A phenylalanine on a strand, followed by a short alanine-glycine loop and neighbored by a helix bearing an asparagine, marks this site on an RNA-binding S4 domain-containing protein from Actinomycetes. The binder is a nanobody, numbered sequentially along its chain. Every structure and outcome here is computed, and no binding has been measured.

Target: MAHPGTEPVDVPIRDTAIRLGQFLKLSGLIDSGADAKAVIANGLVTVNGEVENRRGRQLQPADVVMFAGRGARVAAG

Starting nanobody: DVQLVESGGGVVQPGGSLRLSCVASGYTSSLFMMGWYRQAPGKEREKVAHIYSDGVTDYADSAKGRFTISRDESKNTVYLQMNSLRPEDTAAYYCRAFDLRRDASYWGQGTLVTVSS

The predicted pose of the binder on its target:
């Protein structure tokens, strides 16, 4: 029973919301915007447990993004 | 291009085990992820498990605790060990490889798993 034991890291945002692609980069889950677009389009990213294919999905505080066994939670700045 | 060949499917009774294998050939050195997906008749293809180039794994909820994805030392062969099989696991199982740099997914032909008494 080997699951990565990664709990989401709280990542504060400057505004009241952030787009998924921007958040992947801000959180460090992805290194570049081009990579974020590719992994989102290819179904490798979830928001609150559901696959999200739109890099423009608006995220709000408490939303949890998971990618490659690692996670980040949007936090109020 | 990358070619993927699955093997190991078959018919097994509930509670049984199977081990699927997927051999990758071609330009495999830059693959970001390999994984297993499955599709039952009339249903959408769904993720079962991923293994990433850094060795991190993740699993669909339906697979947690029963299935294990692993990779050989060469990183060209990926396995899915399936234990405690249930009739609901009956599906065609497909190997997937994803090349992040090329934004390209590759799929195998599928191997059929049937779990029935």
């Amino acid at each position: 029973m080997a699951h990565p034991g990664t709990e989401p890291v709280d990542v504060p945002i400057r505004d009241t919301a952030i787009r998924l692609g921007q958040f992947l980069k801000l959180s460090g889950l992805i290194d570049s915007g081009a990579d974020a677009k590719a992994v989102i389009a290819n179904g490798l990213v979830t928001v609150n447990g559901e696959v999200e294919n739109r890099r423009g999905r608006q995220l709000q505080p408490a939303d949890v993004v998971m990618f490659a066994g690692r996670g980040a939670r949007v936090a109020a700045g | 291009d990358v070619q993927l060949v699955e093997s190991g499917g078959g018919v097994v009774q509930p509670g049984g085990s199977l081990r699927l294998s997927c051999v990758a050939s071609g330009y495999t050195s830059s693959l970001f992820m390999m994984g297993w997906y499955r599709q039952a008749p009339g249903k959408e293809r769904e993720k079962v498990a991923h293994i990433y180039s850094d060795g991190v794994t993740d699993y669909a909820d339906s697979a947690k605790g029963r299935f294990t994805i692993s990779r050989d030392e060469s990183k060209n062969t990926v396995y899915l060990q399936m234990n405690s099989l249930r009739p609901e696991d009956t599906a065609a199982y497909y190997c997937r490889a994803f090349d992040l740099r090329r934004d390209a997914s590759y799929w195998g032909q599928g191997t059929l798993v049937t779990v029935s008494s």

## Variant 1: CDR2 and position 96

With p.Tyr52Leu + p.Asp58Leu + p.Tyr59Phe + p.Arg96Glu, predicted affinity decreases sharply from the starting design. Binder Tyr52 originally rests on target Ala68, and binder Arg96 hydrogen-bonds to the backbone of target Asn42. Glutamate cannot donate that bond, a plausible liability, but the variant has no reliable placement and the mutations cannot be separated.

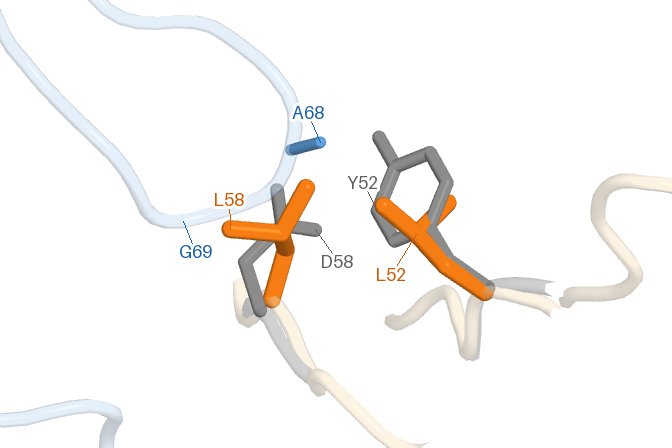
p.Asp58Leu and p.Tyr52Leu overlaid on the earlier pose near target Ala68 and Gly69, with old side chains gray, new ones orange and target residues blue. Throughout, dashed lines are the polar contacts of just the one model drawn; the discussion ignores those that don't recur across predictions.

## Variant 2: CDR1 and CDR3

The combination p.Phe32Tyr + p.Arg96Gln + p.Leu100Phe ranks far lower. It alters the binder's contacts with target Phe67, Asn42 and Asp35, respectively. No dependable complex emerges, so even these fairly conservative mutations are disruptive as a set.

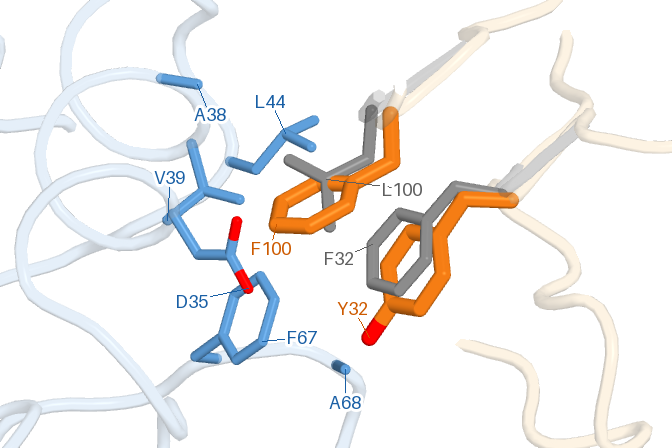
p.Phe32Tyr and p.Leu100Phe overlaid on the earlier pose near target Asp35 and Phe67.

## Variant 3: position 103

On its own, p.Asp103Met is predicted to be highly damaging. In CDR3, Asp103 lies against target Ala38 and hydrogen-bonds to target Asn42. Methionine is longer and a poor hydrogen-bond partner, which may explain why the binder finds no settled position.

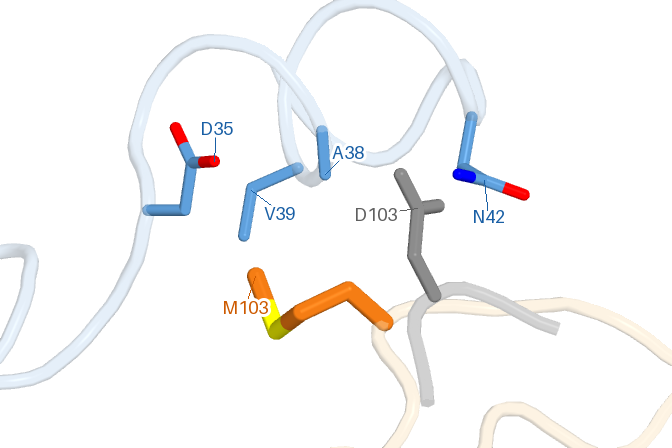
p.Asp103Met beside target Ala38 and Asn42.

## Variant 4: positions 52, 56 and 103

Predicted affinity decreases with p.Tyr52Ala + p.Val56Ile + p.Asp103Ala. Ala52 loses the tyrosine's contact with target Ala68, Ile56 meets target Arg70 where valine met Pro4, and Ala103 bonds to target Asn42 through backbone. Binder Met33 and Asp58 gain contacts with target Ala68 and Gly69, respectively, and binder Asp54 forms a salt bridge with Arg70. These gains apparently fail to offset the losses.

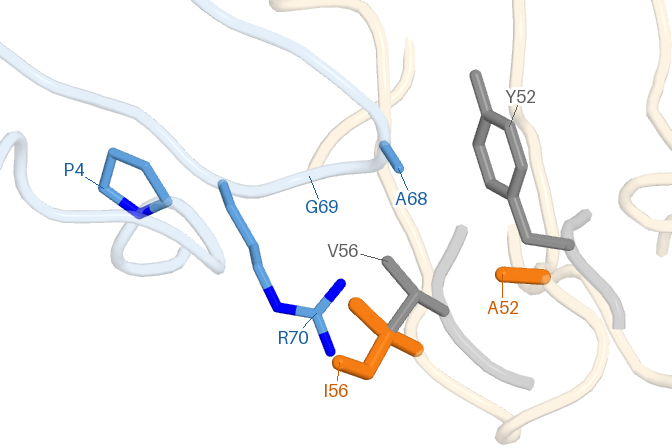
p.Val56Ile and p.Tyr52Ala near target Pro4, Ala68 and Arg70.

## Variant 5: aromatics in CDR2

Together, p.Tyr52Phe + p.Asp58Phe + p.Tyr59Trp are predicted to destabilize the complex severely. Binder Asp58 only grazes target Ala68 and Gly69, and Tyr59 has no lasting contact. Larger rings at these positions, with the Tyr52 hydroxyl removed, leave the placement uncertain, perhaps because this small target loop offers little to bury them against.

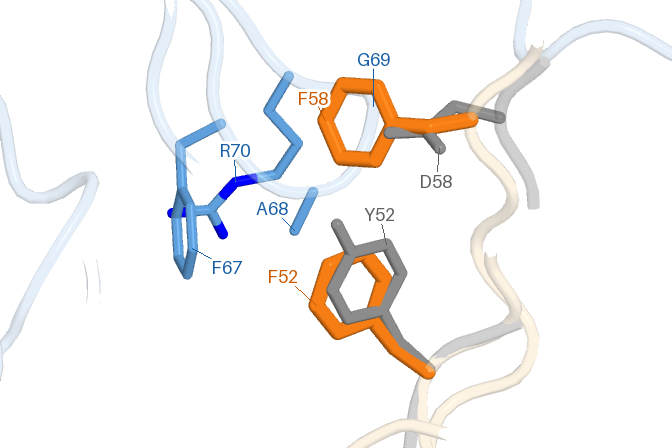
p.Tyr52Phe and p.Asp58Phe overlaid on the earlier pose near target Ala68 and Gly69.

## Variant 6: positions 96, 98 and 100

The variant p.Arg96Phe + p.Phe98Leu + p.Leu100Gly ranks much lower. It removes the arginine that bonds to target Asn42, the ring covering target Asn42 and Leu44, and the leucine against target Asp35. With so much of the CDR3 contact surface changed, no credible pose remains.

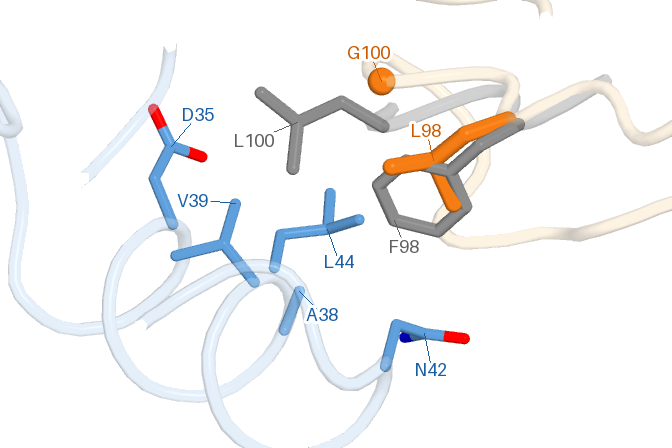
p.Phe98Leu and p.Leu100Gly overlaid on the earlier pose near target Asp35, Asn42 and Leu44.

## Variant 7: position 56

Predicted affinity decreases steeply with p.Val56Phe alone. The CDR2 valine touches target Pro4, whereas the phenylalanine variant cannot be placed reliably. A rigid ring may be too bulky here.

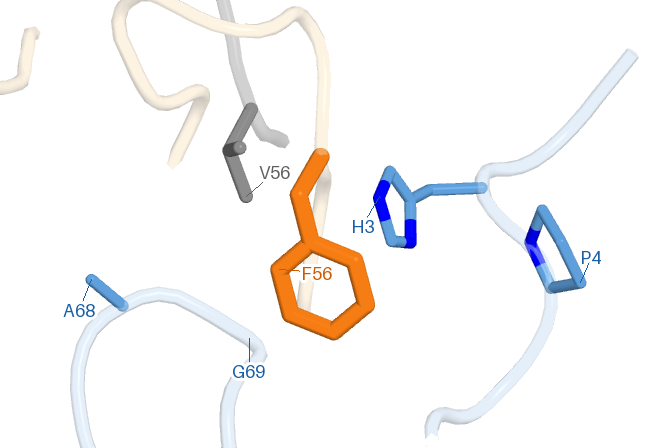
p.Val56Phe near target Pro4, Ala68 and Gly69.

## Variant 8: position 105

The mutation p.Ser105Asn is predicted to be advantageous and gives the best design so far. Both serine and asparagine at this CDR3 position hydrogen-bond to target Asn42, so the contacts alone do not explain the gain. The longer amide, able to donate and accept, may offer better geometry.

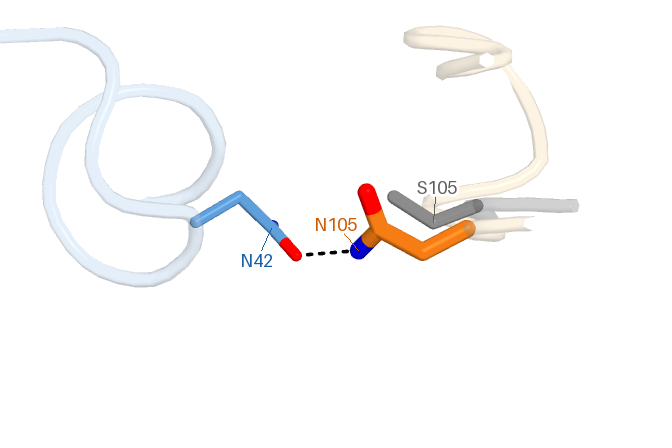
p.Ser105Asn beside target Asn42.

## Variant 9: positions 52, 100 and 105

Against the Asn105 design, p.Tyr52Phe + p.Leu100Lys + p.Asn105Asp ranks far lower. Lysine might seem a natural partner for target Asp35, which binder Leu100 touches, but no convincing complex forms to show a salt bridge. The hydroxyl lost at 52 and the amide donor lost at 105 could also contribute.

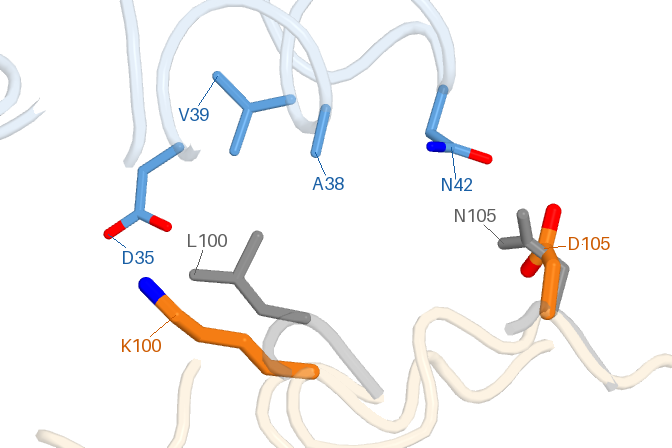
p.Leu100Lys and p.Asn105Asp overlaid on the earlier pose near target Asp35 and Asn42.

## Variant 10: position 54

By itself, p.Asp54Trp is predicted to be very damaging. The CDR2 aspartate has no persistent contact, while the tryptophan lies against target Pro12, Ile13 and Arg14 in a different binding pose. In this background, the large ring seems to favor another, poorer arrangement.

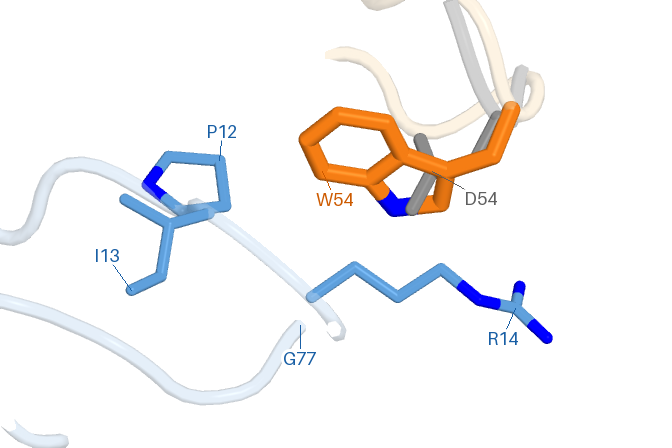
p.Asp54Trp near target Pro12, Ile13 and Arg14, with the old binder overlaid on the new pose.

## Variant 11: positions 56, 100 and 105

A large decrease in predicted affinity follows p.Val56Ile + p.Leu100Lys + p.Asn105Pro. In the best design so far, Val56 merely brushes target Ala68 and Gly69. Proline cannot reproduce the Asn105 side-chain bond to target Asn42, and lysine again replaces the leucine by target Asp35. Either could matter, but the pose is too uncertain to tell.

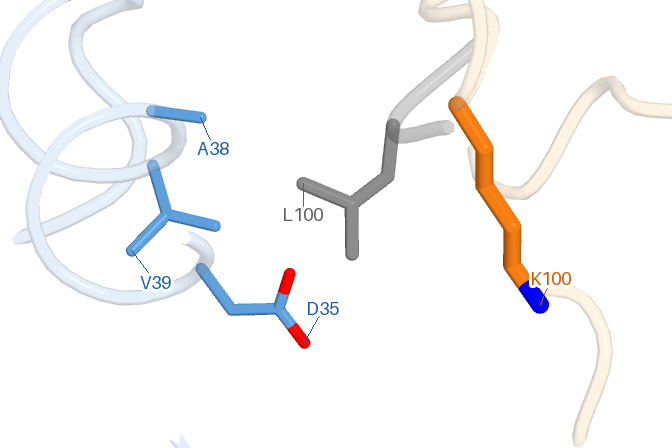
p.Leu100Lys overlaid on the earlier pose near target Asp35, Ala38 and Val39.

## Variant 12: positions 54, 56 and 103

Predicted affinity increases with p.Asp54Trp + p.Val56Ser + p.Asp103Ser, and all are carried forward alongside Asn105. Trp54 now lies against target Phe67, Ser56 skims target Ala68 and Arg70, and Ser103 keeps the hydrogen bond to target Asn42, so that bond needs no charge. Binder Phe32 gains target Val39, Tyr52 gains Phe67, and Asp58 bonds to the Ala68 backbone.

The tryptophan that fared poorly alone thus joins an aromatic cluster. The smaller residue at 56 may make room for it, although neither serine is tested separately.

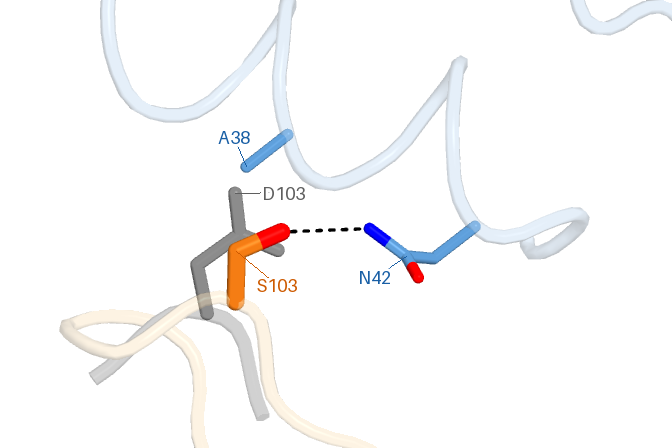
p.Asp103Ser beside target Ala38 and Asn42.

## Variant 13: CDR1 and CDR2

Adding p.Ser30His + p.Phe32Tyr + p.Ser56Asn + p.Thr57Leu is predicted to stabilize the complex, making this the best design so far. Asn56 rests on target Ala68 and hydrogen-bonds to its backbone, while binder Asp58 gains contact with target Gly69. Tyr32 covers target Val39, Leu44 and Phe67 as phenylalanine did. Like their predecessors, His30 makes no stable contact and Leu57 only grazes the loop. The new backbone bond is a plausible contributor, but no mutation is isolated.

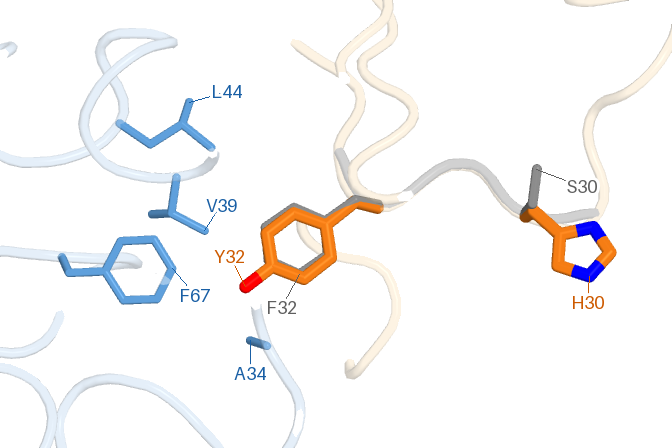
p.Phe32Tyr and p.Ser30His near target Val39, Leu44 and Phe67.

## Variant 14: CDR2 and CDR3

The set p.Tyr52Trp + p.Leu57Gln + p.Phe98Met + p.Asn105Thr ranks far below that design. It enlarges the binder ring against target Phe67 and Ala68, removes the ring over target Asn42 and Leu44, and shortens a hydrogen-bond partner of Asn42. No trustworthy pose shows which change matters most.

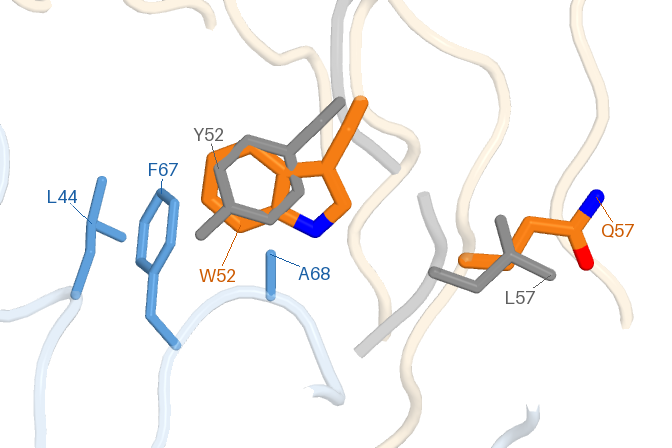
p.Tyr52Trp and p.Leu57Gln near target Leu44, Phe67 and Ala68.

## Variant 15: positions 32, 96 and 100

The combination p.Tyr32Glu + p.Arg96Leu + p.Leu100Phe is predicted to destabilize the complex greatly, leaving its arrangement unresolved. Glutamate would bring a charge to the target's hydrophobic Val39, Leu44 and Phe67, and Leu96 cannot make the arginine's hydrogen bond. Binder Leu100 by now nestles against target Ala34, Ala38 and Val39, where a ring may fit poorly.

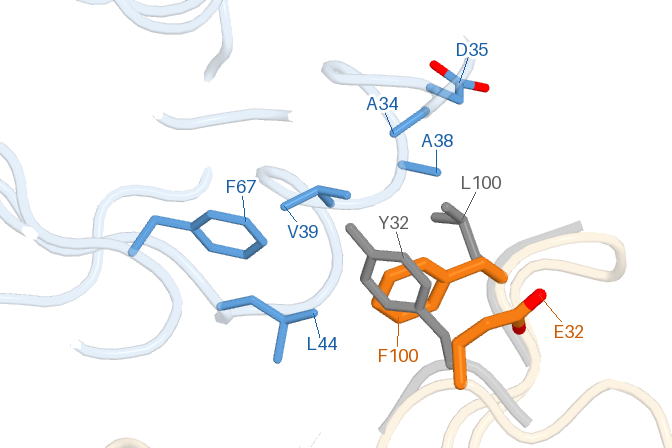
p.Leu100Phe and p.Tyr32Glu overlaid on the earlier pose near target Ala38, Val39, Leu44 and Phe67.

## Variant 16: position 96

With p.Arg96Ser alone, predicted affinity decreases markedly. The bond to the backbone of target Asn42 disappears, the pose shifts, and binder Asn56 loses its packing against target Ala68. Arginine's long reach appears to hold the whole binder in register, consistent with the poor showing of every variant that replaces it.

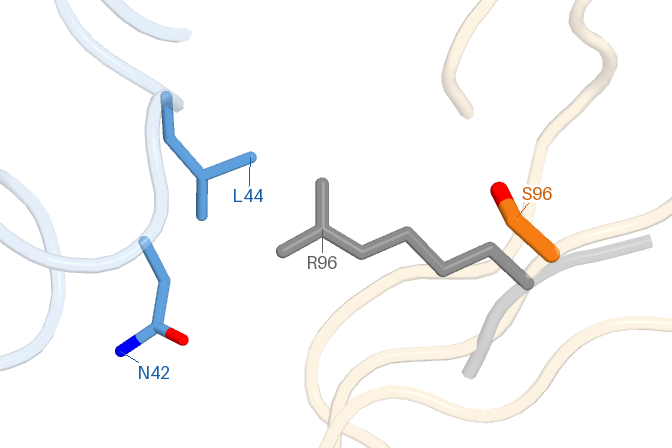
p.Arg96Ser near target Asn42 and Leu44.

## What the predictions favor

Variant 13 is the best overall, ranking far higher than the start with a confidently modelled interface. It carries p.Ser30His + p.Phe32Tyr + p.Asp54Trp + p.Val56Asn + p.Thr57Leu + p.Asp103Ser + p.Ser105Asn.

Final nanobody: DVQLVESGGGVVQPGGSLRLSCVASGYTSHLYMMGWYRQAPGKEREKVAHIYSWGNLDYADSAKGRFTISRDESKNTVYLQMNSLRPEDTAAYYCRAFDLRRSANYWGQGTLVTVSS

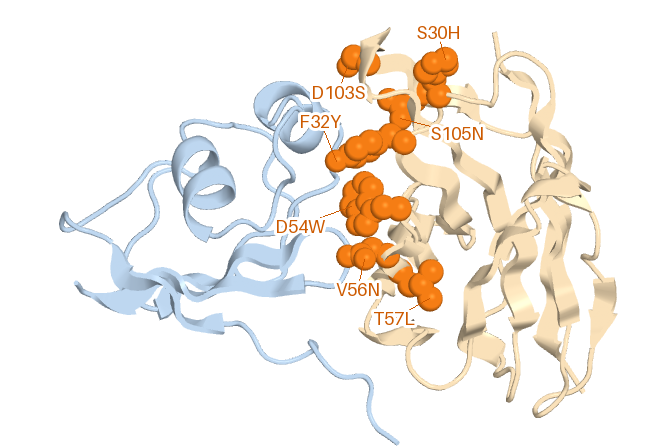
The final complex, with the target pale blue, the binder pale orange and side chains that differ from the start as orange spheres.

The predictions favor surrounding target Asn42 with polar partners: binder Arg96 for its backbone, a small polar residue at 103 and asparagine at 105. The target's hydrophobic patch of Val39, Leu44 and Phe67 suits aromatics at binder positions 32, 52, 54 and 98, while Leu100 fits against Ala34, Ala38 and Val39. At the target's Ala68–Gly69 loop, they favor compact hydrogen-bonding side chains such as binder Asn56 and Asp58.

The clearest changes to avoid, each predicted to be damaging alone, are serine at 96, methionine at 103, phenylalanine at 56, and tryptophan at 54 without accompanying changes such as those at 56 and 103. Replacing Tyr52, Phe98 or Leu100 also looks unfavorable, though that evidence comes only from combined mutations.